# Fitting a nanobody to the helical face of a RelE/ParE toxin

The nanobody covers a largely helical surface on its target, a bacterial RelE/ParE family toxin from a type II toxin-antitoxin system. A strip of hydrophobic side chains runs along this surface, with charged residues around it.

Target sequence: MRKLMTKHFVKWDSKQKIPIDDLETALEEVGSGIYEANLGGHIYKKRIRFAGQGKSGSGRTIVCYKKGSRIIFIHGFSKNEKSNLSPKELFVFKELAKILLSFSESEIDIAVQNGDLKEVAT

Starting nanobody (VHH): QLQLVESGGGLVQAGGSMRLSCAASRNIGDYAMGWHRQAPGKQRELVAKILNQYTFYADSVKGRFTISRDNTKNTVYLQMNSLKVEDTAVYYCAAQDFATQKRYWGQGTQVTVSS

Predicted structure:
């Protein structure tokens, strides 16, 4: 199963600096049915807890996932931000999930090459 | 109330190119924009959609069609290359409001591809 991040999420994580292992584990957990909420439309709320960096914290995220396909971080919330999505945000994330989950493998490869997506790699 | 006006349709030979334009009456930043088409006797089908930097294409048009938008002109484009007779249809611009999810349609523009 390919594990990916959007450009938007990568920018958010540049401030959070979540360890790659914690990002990968969070996606594996979503794929196994472990998440805070199923929002419909193949999107999920997922909390990521940071271990062992001298600073405790958690990242609240939105992940899109379809069984037998791919799993992608699409959004991260700031520490002070409400994690409730507005109806507008929910619609946008559901539509984005439809697009990203419809890509062929070659379309994903191109998106990674041009920086619109990034692989979660250890 | 969003109004959409398509232009650029007409008659073209197979293998040719054509660019459709869709002018919106207000800012399109809060809308998912797309193109649909309806051939005679068939159901309307999604051709292409654009949401932020991401685009989607029907399999029948991948590699031949390109959707784009210019938010400063409130305009969406469909560049159609390597046209086939099967591409003959009325092409509709569509917008879907992020907040209300209501859909808005243009009146359509005819594209006819002759062999």
């Amino acid at each position: 199963m390919r594990k990916l991040m959007t450009k938007h999420f990568v920018k958010w994580d540049s401030k959070q600096k979540i360890p790659i292992d914690d990002l990968e584990t969070a996606l594996e957990e979503v794929g196994s049915g472990i998440y805070e909420a199923n929002l419909g439309g193949h999107i999920y709320k997922k909390r990521i807890r940071f271990a062992g960096q001298g600073k405790s914290g958690s990242g609240r995220t939105i992940v899109c996932y379809k069984k037998g396909s791919r799993i992608i971080f699409i959004h991260g919330f700031s520490k002070n931000e409400k994690s409730n999505l507005s109806p507008k945000e929910l619609f946008v994330f559901k539509e984005l999930a439809k697009i990203l989950l419809s890509f062929s493998e070659s379309e994903i490869d191109i998106a990674v090459q041009n920086g619109d997506l990034k692989e979660v790699a250890t | 109330q969003l109004q959409l006006v398509e232009s650029g349709g007409g008659l073209v030979q197979a293998g040719g190119s054509m660019r459709l334009s869709c002018a919106a009456s207000r800012n399109i930043g809060d809308y998912a924009m797309g193109w649909h088409r309806q051939a005679p006797g068939k159901q309307r089908e999604l051709v292409a959609k654009i949401l932020n930097q991401y685009t989607f294409y029907a399999d029948s048009v991948k590699g031949r069609f390109t959707i784009s938008r210019d938010n400063t002109k409130n305009t969406v484009y469909l560049q159609m290359n390597s046209l086939k007779v099967e591409d003959t249809a009325v092409y509709y611009c569509a917008a879907q409001d992020f907040a209300t999810q209501k859909r808005y349609w243009g009146q359509g523009t005819q594209v006819t591809v002759s062999s």

All structures and all shifts in binding described here are computed predictions, untested by experiment. Residues are numbered sequentially along each chain, with no antibody numbering scheme.

At the start, the binder's CDR3 loop lies against the target's Lys88, Phe91 and Val92, while CDR2 covers Leu96, Ile99 and Leu100 and reaches Asp116. Salt bridges engage the target's Lys88, Glu95 and Glu107. Each variant makes a swap in the running best and is compared with it, and only a swap that raises computed binding is carried forward.

## T55V

In CDR2, the binder's Thr55 grazes the target's Ile99 and Phe103. What does valine do here?

Computed binding holds about steady. Val55 makes the same faint contacts, which suggests that the threonine hydroxyl contributes little.

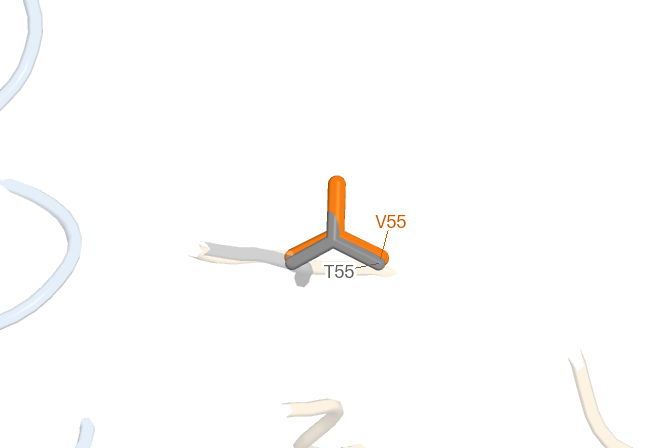
T55V, with the old side chain gray and the new one orange; target residues, blue in close-ups, are too distant to be drawn here. Dashes in these pictures mark polar contacts in a single prediction; some don't hold up in repeat predictions, and the text doesn't count them.

## A99E

The binder's Ala99, in CDR3, only brushes the target's Lys88. How does glutamate fare?

Computed binding goes down sharply, and the complex can no longer be modelled with confidence. Although its charge complements the lysine, glutamate may be too long for this spot.

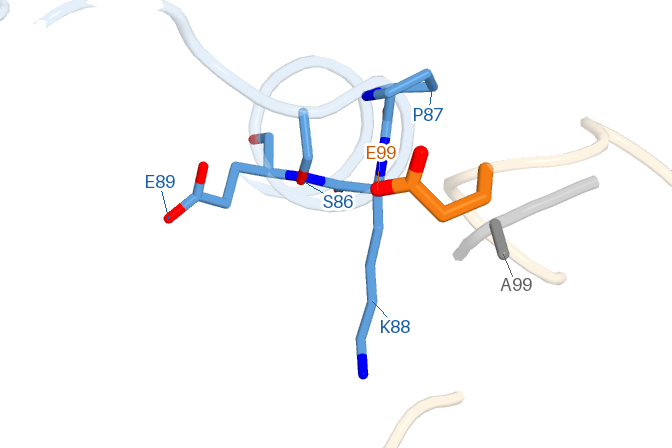
A99E laid onto the earlier design's pose, with target Ser86, Pro87, Lys88 and Glu89.

## A99W

What if the same binder alanine, at the edge of target Lys88, becomes tryptophan?

Computed binding goes far down. No reliable placement emerges for the binder, plausibly because the large ring crowds the target.

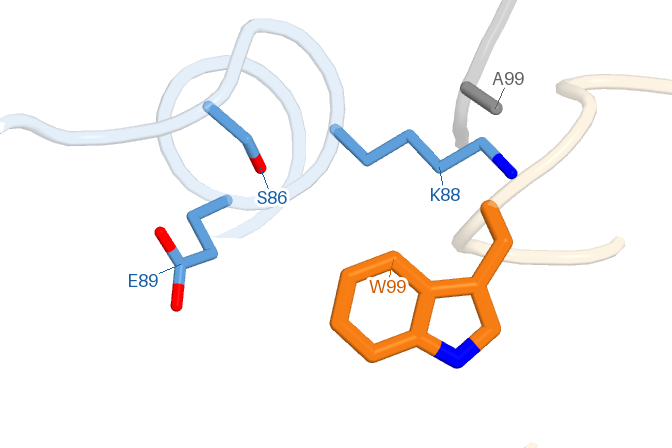
A99W with target Ser86, Lys88 and Glu89.

## A99L

How does leucine compare with the binder's Ala99 and its light touch on target Lys88?

The swap takes computed binding down, though less steeply than glutamate or tryptophan. The binding geometry is again uncertain, and limited room is a possible cause. The starting design remains the running best.

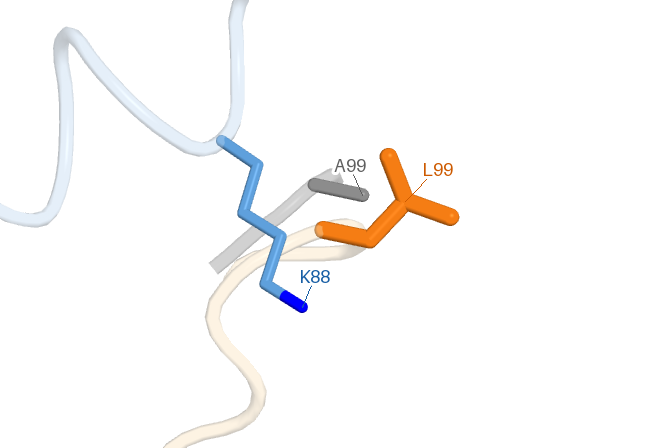
A99L beside target Lys88.

## F56Q

Phe56 in the binder's CDR2 rests against the target's Ile99 and Ser102. What happens with glutamine in its place?

Computed binding goes up, and F56Q enters the running best. Gln56 still lies against target Ile99. A flexible, polar side chain may suit the rim of the hydrophobic strip better than a ring, though the contacts alone do not explain the gain.

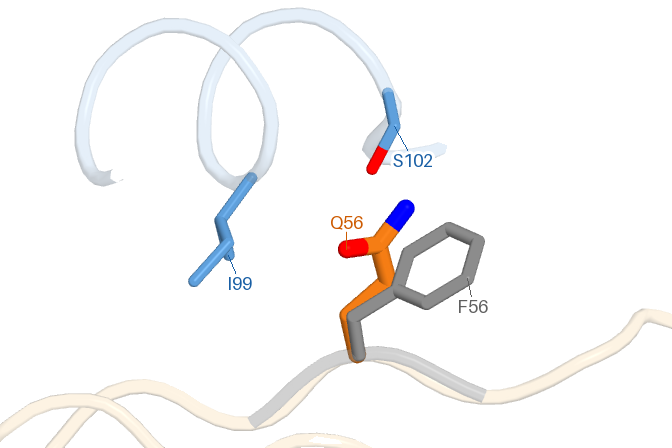
F56Q with target Ile99 and Ser102.

## D30Y

From CDR1, the binder's Asp30 forms a salt bridge with the target's Lys88. What follows a swap to tyrosine?

Computed binding goes down. Tyr30 finds no lasting contact with the target, so the variant apparently gives up a charge pair and gets nothing in return.

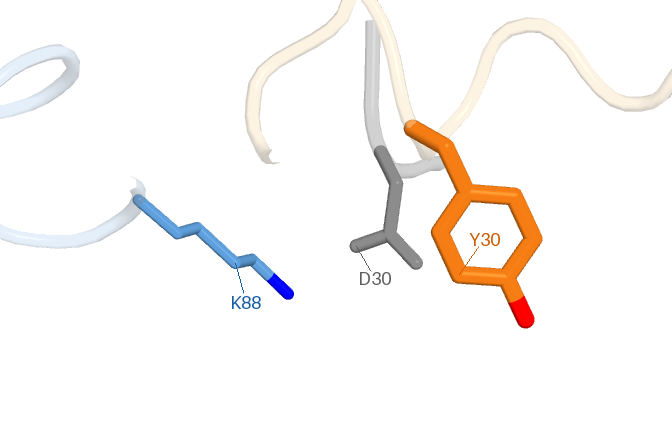
D30Y with target Lys88.

## L51W

The binder's Leu51, in CDR2, nestles against the target's Glu95, Leu96 and Ile99. What is the effect of tryptophan?

Computed binding goes down steeply, leaving no dependable model of the complex. Leucine probably fits closely against the helix, where a double ring would push the partners apart.

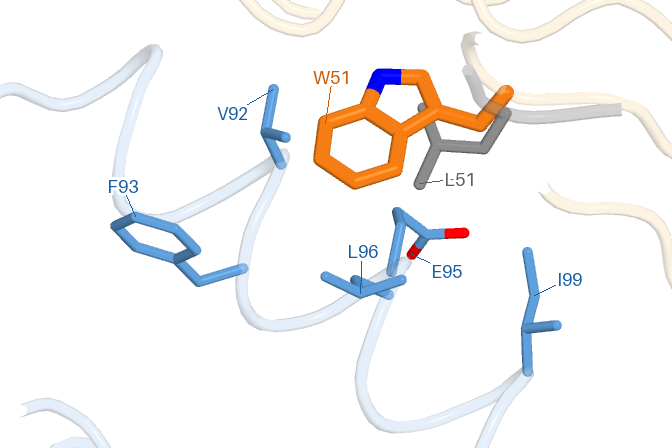
L51W laid onto the earlier design's pose, with target Val92, Phe93, Glu95, Leu96 and Ile99.

## Q53E

In the running best, Gln53 of CDR2 skims the target's Lys7 and Asp116. Does glutamate change anything?

Computed binding is essentially unchanged, so Gln53 stays. Glu53 brings a negative charge near the likewise negative Asp116. Solvent exposure or the target's nearby Lys7 may soften the repulsion.

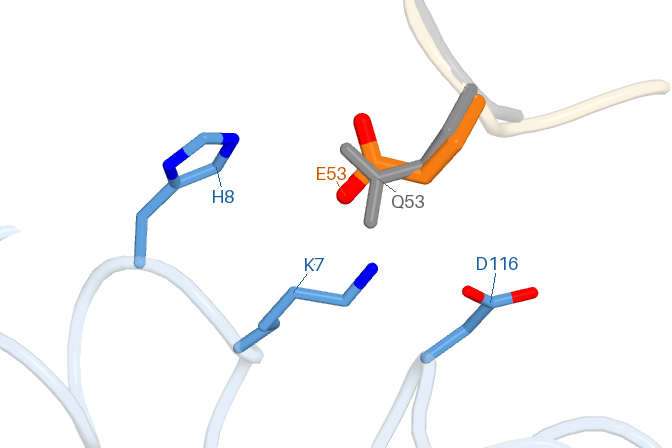
Q53E with target Lys7, His8 and Asp116.

## F98L

The binder's Phe98, in CDR3, presses on the target's Lys88, Phe91 and Val92. How does leucine perform?

Computed binding stays about level, and the running best keeps Phe98. Leu98 meets the same target residues, suggesting that hydrophobic bulk matters more here than an aromatic ring.

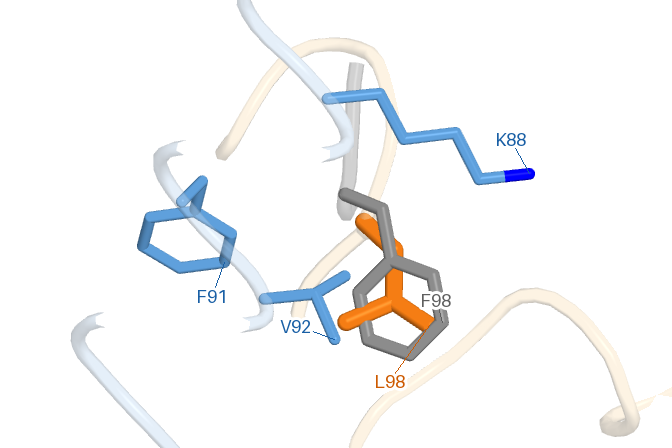
F98L with target Lys88, Phe91 and Val92.

## F98W

What if tryptophan takes the place of the binder's Phe98 against target Lys88, Phe91 and Val92?

This sends computed binding far down, and the binder's position becomes uncertain. The site seems to have room for phenylalanine or leucine but not for the wider indole ring.

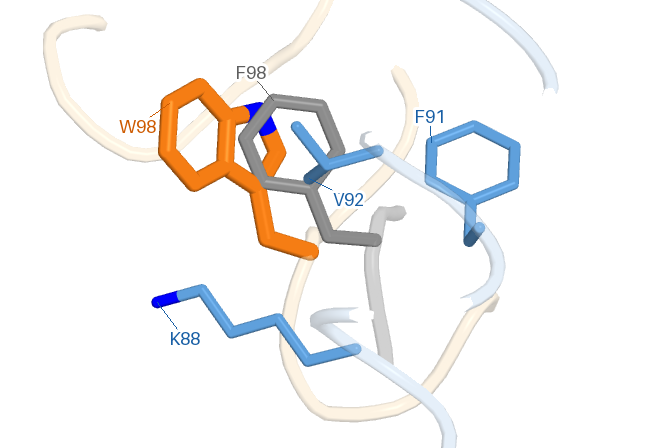
F98W with target Lys88, Phe91 and Val92.

## Y54Q

Tyr54 in the binder's CDR2 lies on the target's Leu96 and Leu100 and hydrogen-bonds to the backbone of its Asp116. What does a swap to glutamine bring?

Computed binding goes down by a wide margin, with no trustworthy arrangement of the partners. Glutamine can form hydrogen bonds too, but it probably cannot replace the broad ring that covers the leucines.

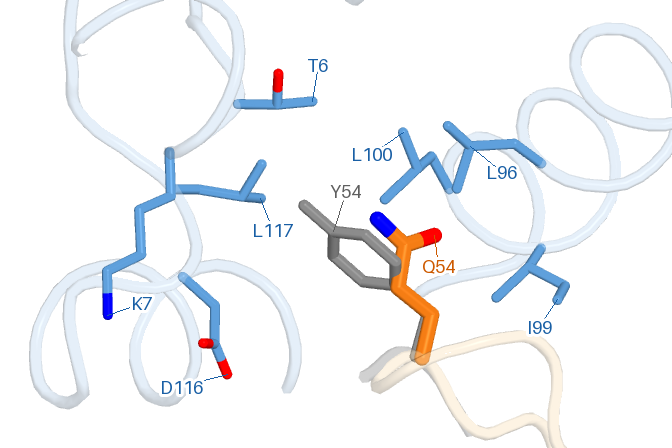
Y54Q laid onto the earlier design's pose, with target residues including Lys7, Leu96, Leu100 and Asp116.

## N52F

The binder's Asn52, also in CDR2, has no consistent contact with the target. What happens when it becomes phenylalanine?

Computed binding goes up, so N52F joins F56Q in the running best. Phe52 reaches the target's Val92, likely burying more of the hydrophobic strip than the small, polar asparagine can.

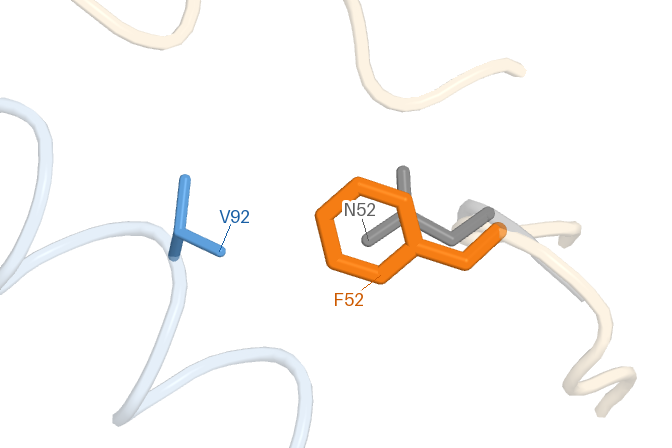
N52F with target Val92.

## F98V

Back in CDR3, the binder's Phe98 still sits on target Lys88, Phe91 and Val92. How does valine compare?

Computed binding goes down heavily. Val98 touches the same residues, but elsewhere the binder's Leu51 loses contact with target Ile99, while its Tyr54 gains that contact and its Ala99 settles against target Lys88. Shorter than either phenylalanine or leucine, valine may reach the helix only if the binder shifts into a poorer fit.

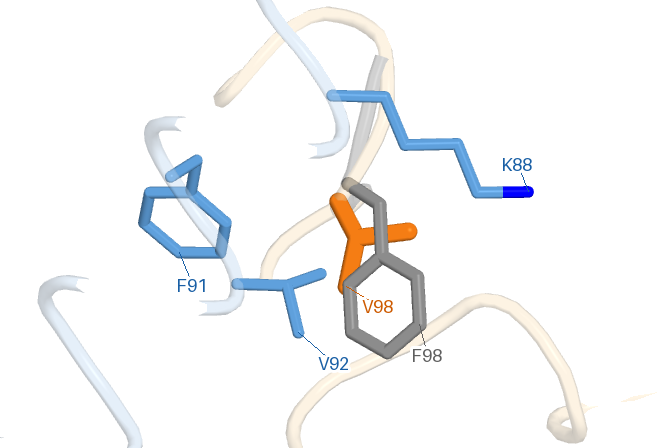
F98V with target Lys88, Phe91 and Val92.

## K49Y

Lys49 in the binder's CDR2 makes a salt bridge with the target's Glu95 and leans on its Ile99. What comes of tyrosine here?

Computed binding goes a long way down, and no convincing complex is predicted. Loss of the charge pair is a likely cause, and the rigid ring may also fit badly where the flexible lysine lies.

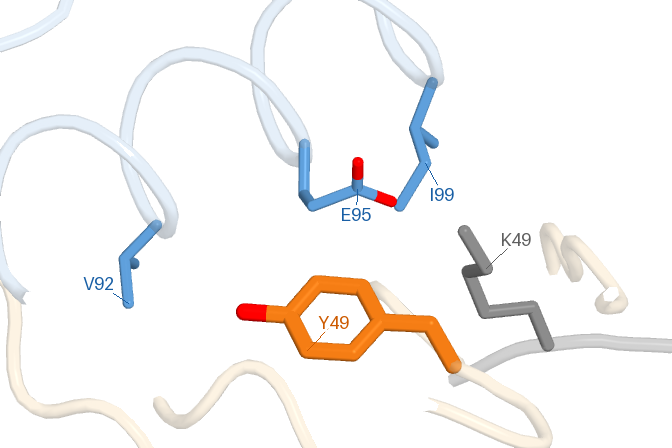
K49Y with target Val92, Glu95 and Ile99.

## A99D

The binder's Ala99 remains in glancing contact with target Lys88. What does aspartate do?

Computed binding hardly moves, and alanine is retained. Asp99 rests against the lysine. Smaller than glutamate, leucine or tryptophan, and opposite in charge to its neighbor, it may just fit. Those other swaps precede F56Q and N52F, however, so the changed background could also contribute.

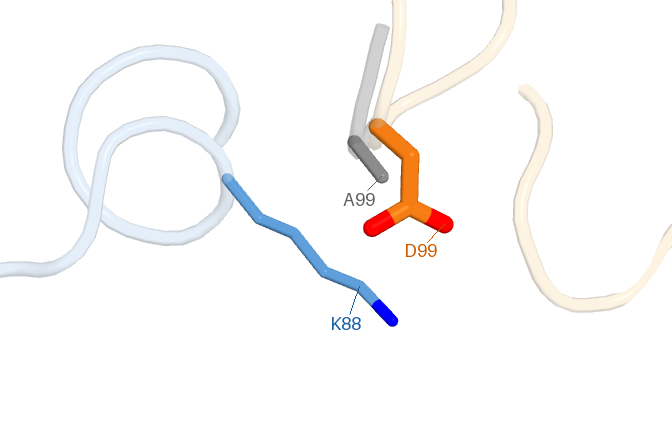
A99D beside target Lys88.

## Q96Y

In CDR3, the binder's Gln96 lies against the target's Phe91. How does tyrosine fare next to that ring?

The swap drives computed binding far down. Tyr96 keeps no stable target contact, although the binder's Tyr54 gains packing against target Asp116. The stiffer, bulkier side chain may be unable to follow glutamine's path to Phe91.

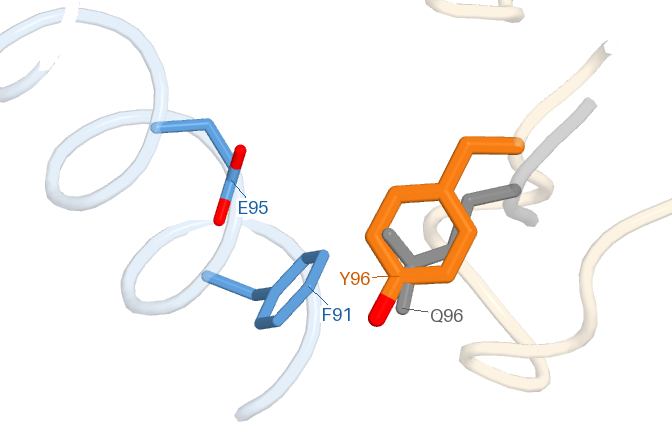
Q96Y with target Phe91 and Glu95.

## T55A

The binder's Thr55 still only grazes target Ile99 and Phe103. What results from trimming it to alanine?

Computed binding goes up, and T55A is carried forward. Ala55 keeps the same faint contacts, while neighboring Tyr54 gains packing against target Asp116. Removing the branch that threonine and valine share may let CDR2 settle. The same new contact appears with Q96Y, though, so it does not by itself ensure a gain.

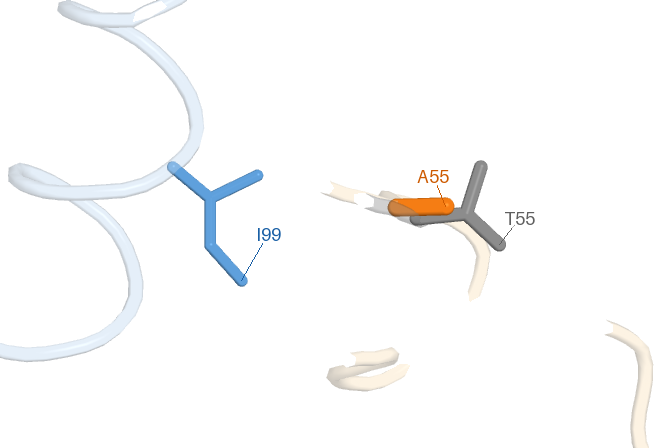
T55A with target Ile99.

## F56Q+N52F+T55A

The overall best design carries these three CDR2 swaps. Its computed binding is far above that of the start, and its interface is predicted with confidence.

Final nanobody: QLQLVESGGGLVQAGGSMRLSCAASRNIGDYAMGWHRQAPGKQRELVAKILFQYAQYADSVKGRFTISRDNTKNTVYLQMNSLKVEDTAVYYCAAQDFATQKRYWGQGTQVTVSS

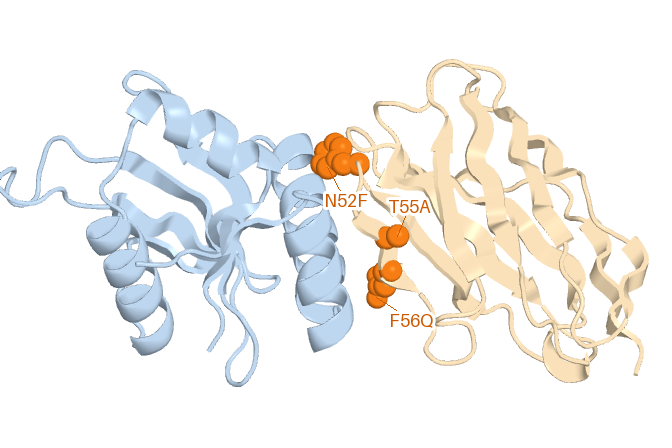
The whole final complex, with the target pale blue, the binder pale orange and the side chains of F56Q+N52F+T55A as orange spheres.

## What this target wants from a binder

The predictions favor well-sized hydrophobic side chains along the target's helix. In CDR2, Leu51 fits against target Glu95, Leu96 and Ile99, and Phe52 covers target Val92. Tyr54 appears to be an anchor: in the final design it contacts the target's Leu96, Leu100, Phe103, Asp116 and Leu117, and hydrogen-bonds to the backbone of Lys7 and Asp116. In CDR3, phenylalanine or leucine suits position 98, over target Lys88, Phe91 and Val92, while the binder's Gln96 and Gln101 also meet Phe91.

Around this core, the models favor complementary charges, pairing the binder's Asp30 with target Lys88 and its Lys49 with target Glu95. Framework Lys62 also pairs with target Glu107, though no variant tests it or Gln101. At the binder's margins, the predictions prefer polar glutamine at 56, small alanine at 55 and a short side chain at 99, while 53 accepts glutamine or glutamate.

The predictions argue against tryptophan at binder positions 51 and 98, long or bulky residues at 99, and tyrosine in place of Asp30, Lys49 or Gln96. They also disfavor cutting back the core, as with glutamine at 54 or valine at 98. Among these variants, an added ring raises computed binding only at 52, where it makes a new hydrophobic contact without replacing an existing one.